The target is replication protein O from Enterobacteriaceae: MHQQQKKPEQKKPSLSCEQVVEVYHRVLPEAQSIRILTDKRRALIRTFWQKAGKVTQQLDGHKFTLSDWESYLSYIATNCRWMLENRPDQRTGRTWRRKALEYFLNVDVYAKTREGACDDL

The starting binder is a nanobody, numbered sequentially along its chain: DVQLVESGGGLVQPGGSLRLSCAYSGSIFSNFWMDWYRQAPGKERELVAGISFEDPDYADSTNYADSVKGRFTISRDSAKNTVYLQMNSLKPEDTAVYYCNADIPGPRGAYDYWGQGTQVTVSS

The predicted pose of the binder on its target:
Amino acid sequence: MHQQQKKPEQKKPSLSCEQVVEVYHRVLPEAQSIRILTDKRRALIRTFWQKAGKVTQQLDGHKFTLSDWESYLSYIATNCRWMLENRPDQRTGRTWRRKALEYFLNVDVYAKTREGACDDL
Amino acid sequence: DVQLVESGGGLVQPGGSLRLSCAYSGSIFSNFWMDWYRQAPGKERELVAGISFEDPDYADSTNYADSVKGRFTISRDSAKNTVYLQMNSLKPEDTAVYYCNADIPGPRGAYDYWGQGTQVTVSS
Repeated sequence: MHQQQKKPEQKKPSLSCEQVVEVYHRVLPEAQSIRILTDKRRALIRTFWQKAGKVTQQLDGHKFTLSDWESYLSYIATNCRWMLENRPDQRTGRTWRRKALEYFLNVDVYAKTREGACDDL
Repeated sequence: DVQLVESGGGLVQPGGSLRLSCAYSGSIFSNFWMDWYRQAPGKERELVAGISFEDPDYADSTNYADSVKGRFTISRDSAKNTVYLQMNSLKPEDTAVYYCNADIPGPRGAYDYWGQGTQVTVSS
């Protein structure tokens, strides 16, 4: 018999998708905002947290938290301005849209950002 | 990074049809364009058609060179990671090597990734 008669309370969800979006809107007001937290967006956030946690475990020795999310986005706000502006593409004549939540919820973007590969020049 | 592989080229009679495919793989899934370019012998490479990969709340945009409007249709199937170019009412002047291109924004503007090309020949 295991010692789990009083099961651990699920005291807090490990992640609140609403808080993730709140930080996004506050830290990156120049990025495209979202109005609807769809099931697809919730799943993307959860997947990103798991994958980014592997990155932070490797680089920093801890799990990925809301504080890490805020730090990541704050770094972008300062050092990766190209993500937050509509920019002309001289070759094609198109305008690149400023990025939206789904772009930042890509672990490859996160990893490249941590490596400095997305820094403005 | 992004890798691109074209297929579906070949020989076809004037008035015929072909569908080109560009299978793509890579790390960035939104906020980029997939384009078809073509290059005929002795000519510069020219944009034929493009389709955007937008964030979920935005509809994709398409654009076409004037010379192919109404005849060519670009589309994508995200489940197969493939972009298509449906080419109808083909003319001898459509003869070219067709290239798939991924146009992805970055700090220096945009990065271009190119496939190896597929030959389309329209002749009797």

The site centres on target strands carrying Arg87, Asp89, Arg94 and Trp96. Loops add Arg91, Arg97 and Lys99, and helices contribute Trp82, Glu102 and Tyr103, making a largely basic, aromatic surface. Every structure and outcome here is computed rather than measured. Each mutant is compared with the parent, meaning the best design so far.

With aspartate 103 to arginine applied in CDR3, predicted binding is greatly enhanced. The aspartate forms salt bridges with target Arg91 and Arg94 but sits close to the like-charged Asp89. Arginine pairs with that acid and still rests against target Trp96. Turning repulsion into attraction apparently outweighs the lost bridges and the new positive charge beside target Arg91. This mutant becomes the parent.

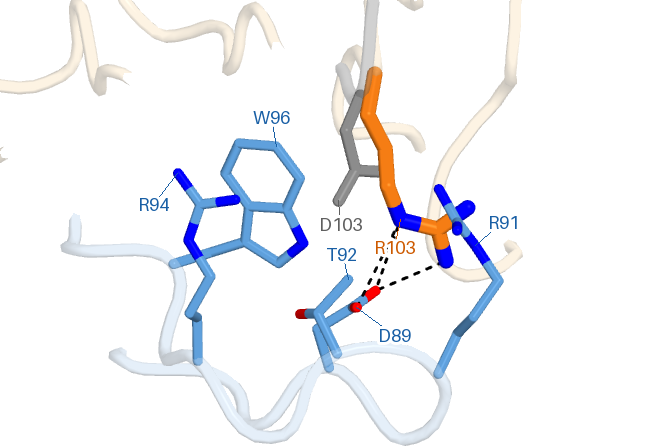
Aspartate 103 (gray) to arginine (orange), with target Asp89, Arg91, Arg94 and Trp96 in blue. Each close-up shows one of several predicted models, with close polar atoms joined by dashes; a bond that most other predictions lack is treated as absent in the text.

For aspartate 35 to glutamine in CDR1 with arginine 103 to tyrosine, the computed verdict is a badly impaired binder. The replacements remove the charges that pair with target Arg94 and Asp89. That may explain the drop, but the mutant cannot be placed reliably, so its contacts are unknown.

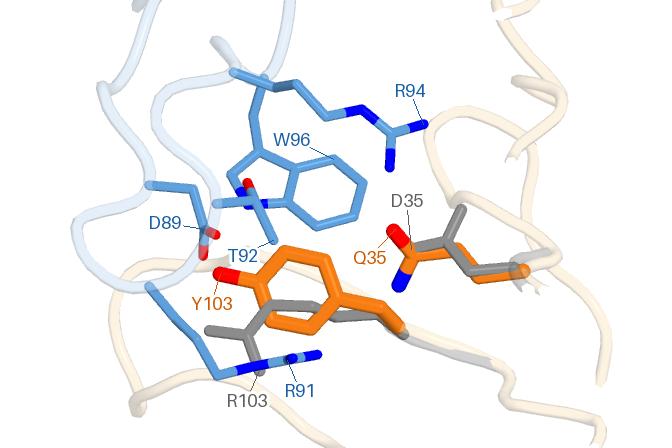
Aspartate 35 to glutamine and arginine 103 to tyrosine, overlaid on the parent's pose, with target Asp89 and Arg94.

I expect arginine 103 to phenylalanine, on its own, to weaken binding severely. The ring lies against target Asp89, Arg91, Thr92 and Trp96 but cannot form a salt bridge, suggesting that filling this space is no substitute for pairing with the acid.

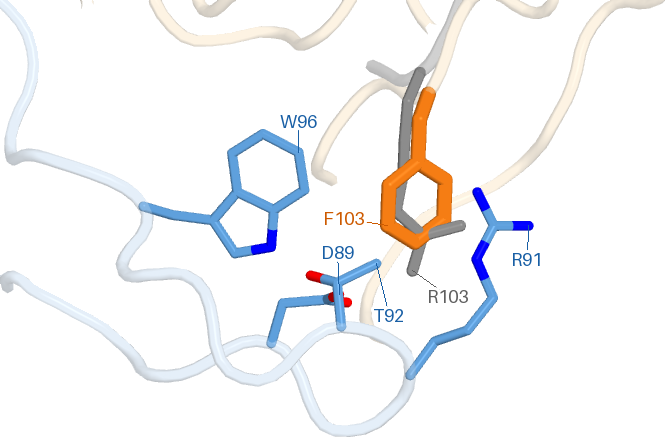
Arginine 103 to phenylalanine, with target Asp89, Arg91, Thr92 and Trp96.

With arginine 103 and isoleucine 104 both changed to tryptophan, modelled affinity sinks far below the parent's. Both rings meet target Trp96, which the isoleucine only grazes. The bridge to target Asp89 disappears, however, as does binder Asn31's hydrogen bond to target Lys99, and aromatic contact seems unable to compensate.

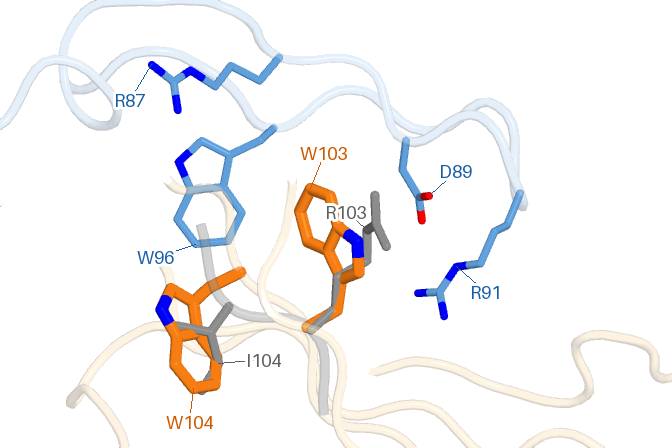
Arginine 103 and isoleucine 104 to tryptophan, with the parent overlaid on the new pose, beside target Asp89 and Trp96.

Aspartate 35 to glutamate plus glycine 106 to aspartate in CDR3 is predicted to underperform the parent by a wide margin. The longer acid at 35 switches from target Arg94 to Arg91, while position 106 keeps its backbone hydrogen bond to target Arg87. Either the changed partner or the loss of glycine's flexibility could be responsible.

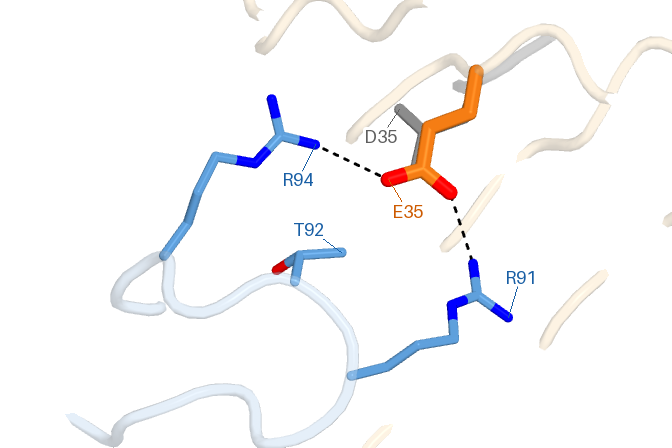
Aspartate 35 to glutamate, with target Arg91, Thr92 and Arg94.

With phenylalanine 32 to leucine in CDR1 and isoleucine 104 to glutamine, expected binding is reduced. Both original residues only brush target Trp96; the glutamine still does, while the leucine has no stable contact. Binder Gly109 loses its backbone hydrogen bond to target Arg87, so the cost may lie in loop shape.

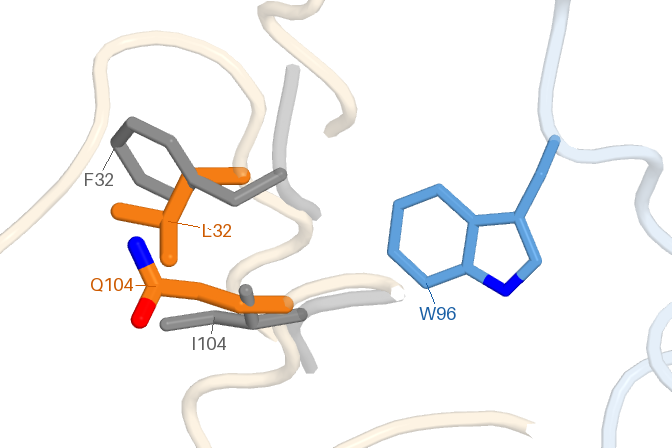
Phenylalanine 32 to leucine and isoleucine 104 to glutamine, with target Trp96.

For phenylalanine 29 to tyrosine in CDR1, the predicted verdict is an equivalent binder. Phenylalanine rests on target Tyr103 and Val109, whereas tyrosine just reaches Asn106, so that packing looks dispensable. The parent stays.

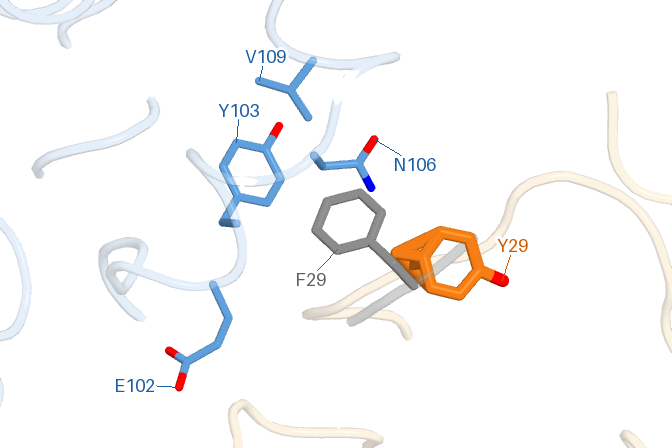
Phenylalanine 29 to tyrosine, with target Tyr103, Asn106 and Val109.

My expectation is that asparagine 31 to tryptophan in CDR1, with proline 107 to isoleucine in CDR3, weakens binding. Tryptophan lies against target Tyr103 and Val109 but gives up the hydrogen bond to Lys99. Isoleucine keeps proline's contact with target Trp82 and loses Cys118 and Asp119. Either loss could matter.

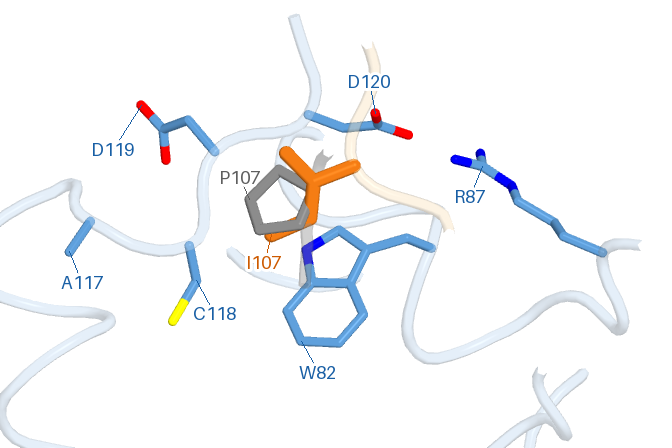
Proline 107 to isoleucine, with target Trp82, Cys118 and Asp119.

With serine 30 to asparagine in CDR1 and proline 105 to aspartate in CDR3, predicted affinity rises above the parent's. Position 30 only skims target Tyr103 before and after. The aspartate retains proline's packing against target Trp82 and Trp96 and adds salt bridges to Arg87 and Lys99. Those bridges are a plausible cause, though neither replacement is tested alone. Both are carried forward.

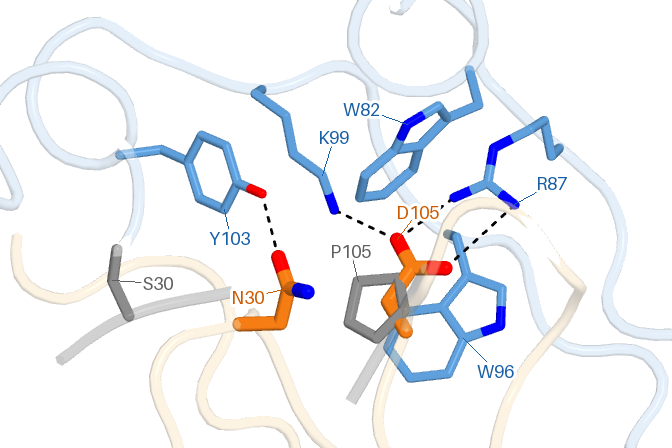
Serine 30 to asparagine and proline 105 to aspartate, with target Arg87, Lys99 and Tyr103.

Phenylalanine 29 to tryptophan plus tryptophan 33 to methionine, both in CDR1, roughly matches the parent in computed standing. Position 29 shifts from target Asp108 to Tyr103 and Val109. Methionine loses target Thr92 and Thr95 but still covers Asp89, Arg94 and Trp96, which may be enough. Neither is kept.

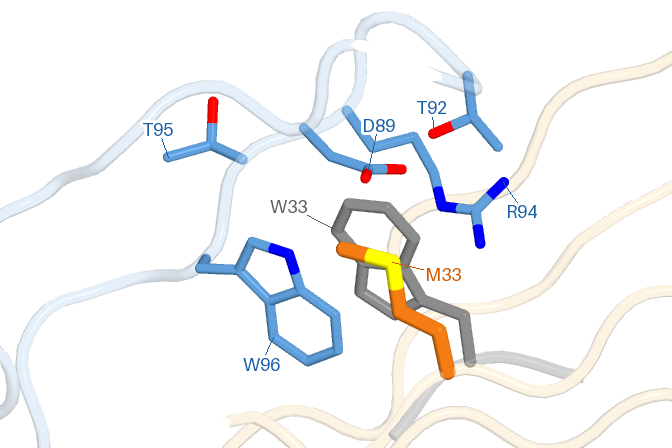
Tryptophan 33 to methionine, with target Asp89, Arg94 and Trp96.

With glycine 106 to isoleucine and proline 107 to methionine, modelled binding is reduced. Isoleucine, like glycine, hardly engages the target, and methionine keeps target Trp82 while trading Cys118 for Leu121. Binder Asp105 and Ala110 lose their packing against target Trp82 and Trp96 respectively, hinting that the glycine and proline help shape CDR3.

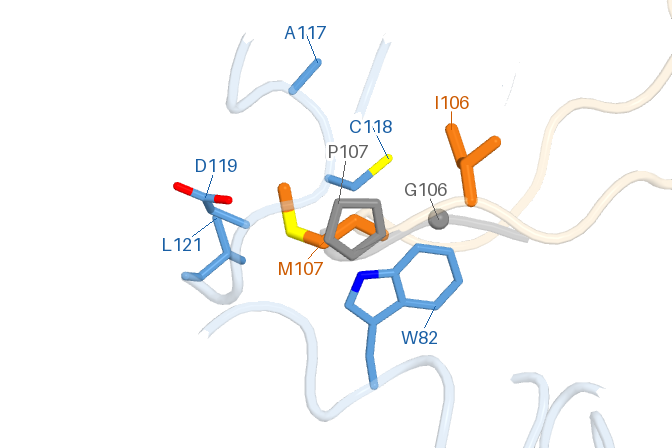
Glycine 106 to isoleucine and proline 107 to methionine, with target Trp82, Cys118 and Leu121.

For proline 56 to alanine in CDR2, the computed verdict is a comparable binder. Contact with target Glu102 fades, while binder Tyr58 settles against target Gln32, perhaps offsetting it. The parent keeps its proline.

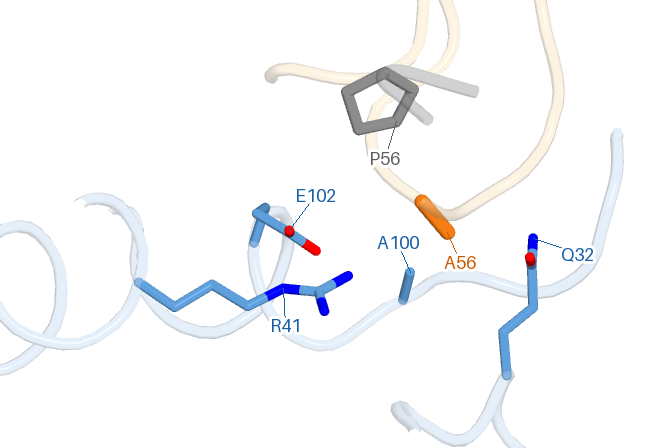
Proline 56 to alanine, with the parent overlaid on the new pose, beside target Gln32 and Glu102.

I expect asparagine 31 to aspartate, with aspartate 55 to leucine in CDR2, to strengthen binding. Position 31 stays against target Tyr103 and gains a salt bridge to Lys99. Position 55 goes from grazing target Arg97 to resting on Glu102, where a neutral side chain plausibly suits better than an acid. Either or both may help, and this mutant becomes the parent.

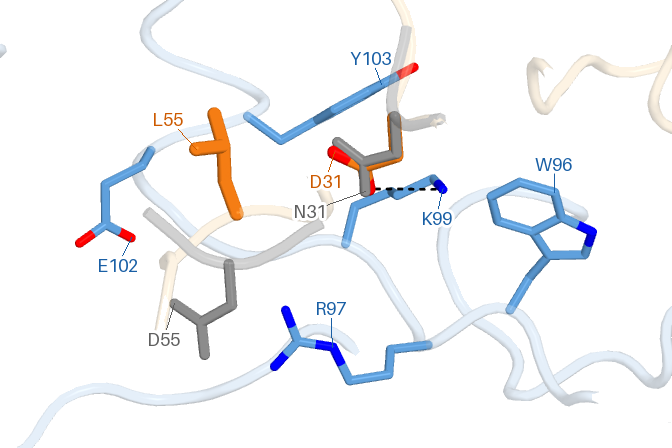
Asparagine 31 to aspartate and aspartate 55 to leucine, with target Lys99, Glu102 and Tyr103.

The aspartate 31 to tyrosine mutant's predicted affinity falls far below the parent's. Tyrosine still touches target Lys99 and Tyr103, but the salt bridge is gone, along with hydrogen bonds from binder Asn30 and Glu54. This single replacement suggests that a small acid suits the position much better than a ring.

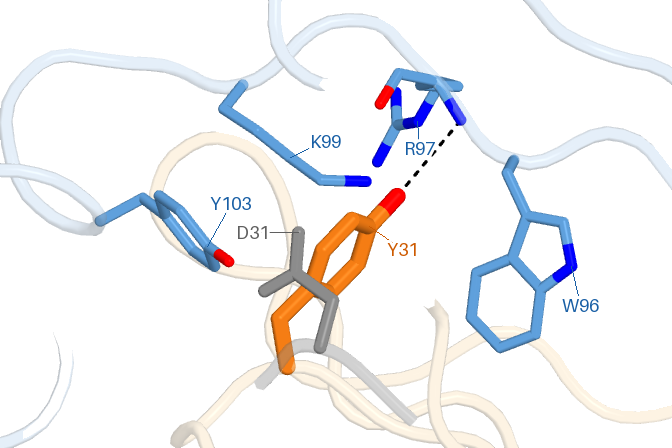
Aspartate 31 to tyrosine, with target Lys99 and Tyr103.

Proline 56 to glutamine plus proline 107 to tryptophan is computed to underperform the parent. Glutamine adds a hydrogen bond to target Gln32, and tryptophan keeps target Trp82 while exchanging Cys118 for Asp119, Asp120 and Leu121. Binder Asp31, Trp33 and Glu54 each lose some packing, but with so much gained, the contacts do not clearly explain the result.

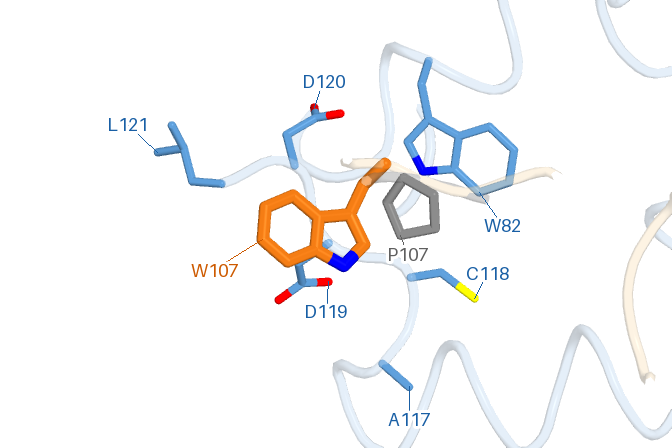
Proline 107 to tryptophan, with target Trp82, Cys118, Asp119, Asp120 and Leu121.

With leucine 55 to phenylalanine and, in CDR3, aspartate 112 to asparagine, predicted binding is reduced. Phenylalanine keeps target Glu102 and also reaches Tyr103. Asparagine turns a salt bridge with target Arg91 into a neutral hydrogen bond, a possible source of the loss.

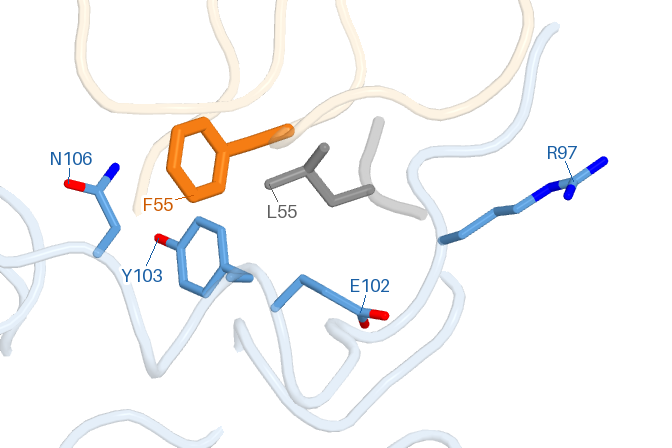
Leucine 55 to phenylalanine, with target Glu102 and Tyr103.

For leucine 55 to histidine with aspartate 105 to phenylalanine, the modelled verdict is a severely impaired binder. Histidine meets target Glu102 as leucine does. Phenylalanine lies against target Trp82, Arg87 and Trp96 but forfeits the bridges to Arg87 and Lys99, a likely cost, although the histidine could contribute too.

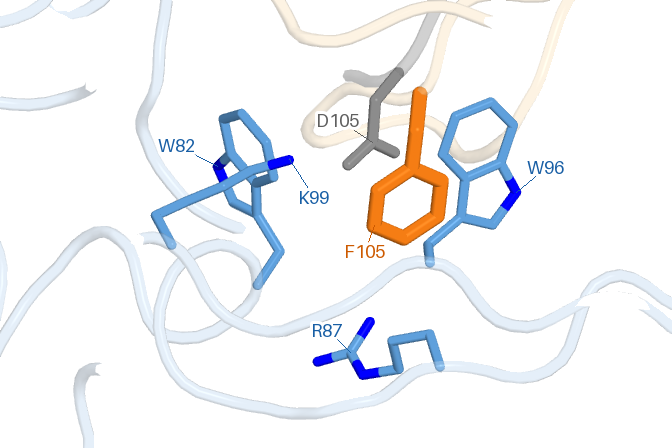
Aspartate 105 to phenylalanine, with target Trp82, Arg87, Trp96 and Lys99.

My expectation is that tyrosine 58 to leucine in CDR2 leaves binding essentially unchanged. Tyrosine only skirts target Arg41 and Arg97. Leucine sits more firmly against the latter, but binder Asn63 loses its hydrogen bond to target Arg94, possibly an even trade. The parent stays.

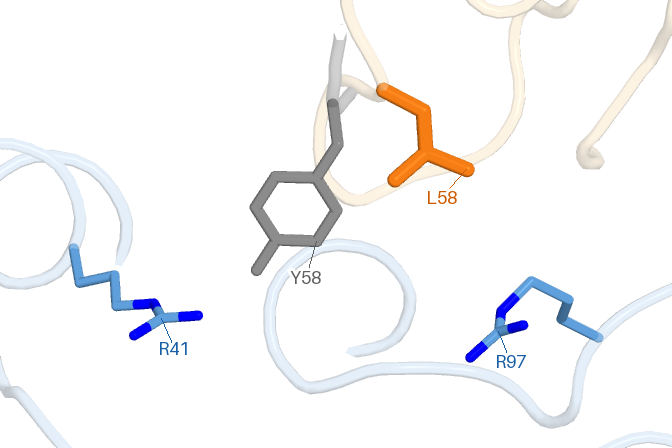
Tyrosine 58 to leucine, with target Arg41 and Arg97.

The best design overall is: DVQLVESGGGLVQPGGSLRLSCAYSGSIFNDFWMDWYRQAPGKERELVAGISFELPDYADSTNYADSVKGRFTISRDSAKNTVYLQMNSLKPEDTAVYYCNARIDGPRGAYDYWGQGTQVTVSS

It carries serine 30 to asparagine, asparagine 31 to aspartate, aspartate 55 to leucine, aspartate 103 to arginine and proline 105 to aspartate. Its interface is modelled with confidence, and it is predicted to bind far better than the starting nanobody.

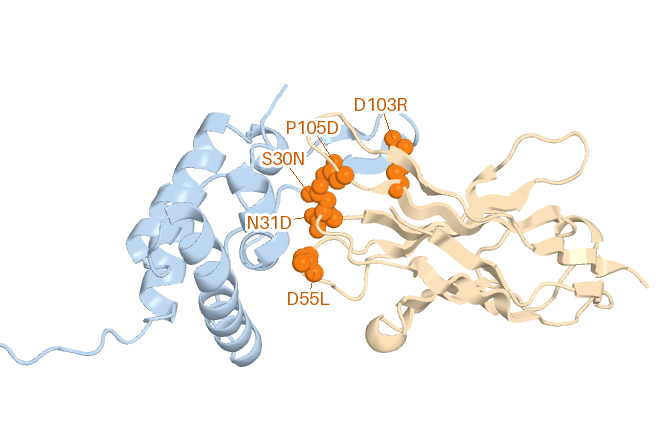
The final complex, with the target pale blue, the binder pale orange and side chains that differ from the start as orange spheres.

For this target, the predictions favor charges matched to individual partners. On the binder, that means aspartate at 31 for target Lys99, at 105 for Arg87 and Lys99, at 35 for Arg94 and at 112 for Arg91, though the evidence for the last three comes from paired replacements. Binder position 103 favors arginine despite its basic surroundings, apparently because it faces target Asp89.

Around these pairs, the favored design keeps binder Trp33 over the target strands, Glu54 bridged to target Arg97, Leu55 against target Glu102, and Gly106 and Pro107 beside target Trp82. Binder positions 29, 33, 56 and 58 appear to tolerate some change. Above all, the predictions argue against trading a salt bridge for an aromatic ring: every mutant that does so is expected to bind far worse, even when the ring finds plenty to touch.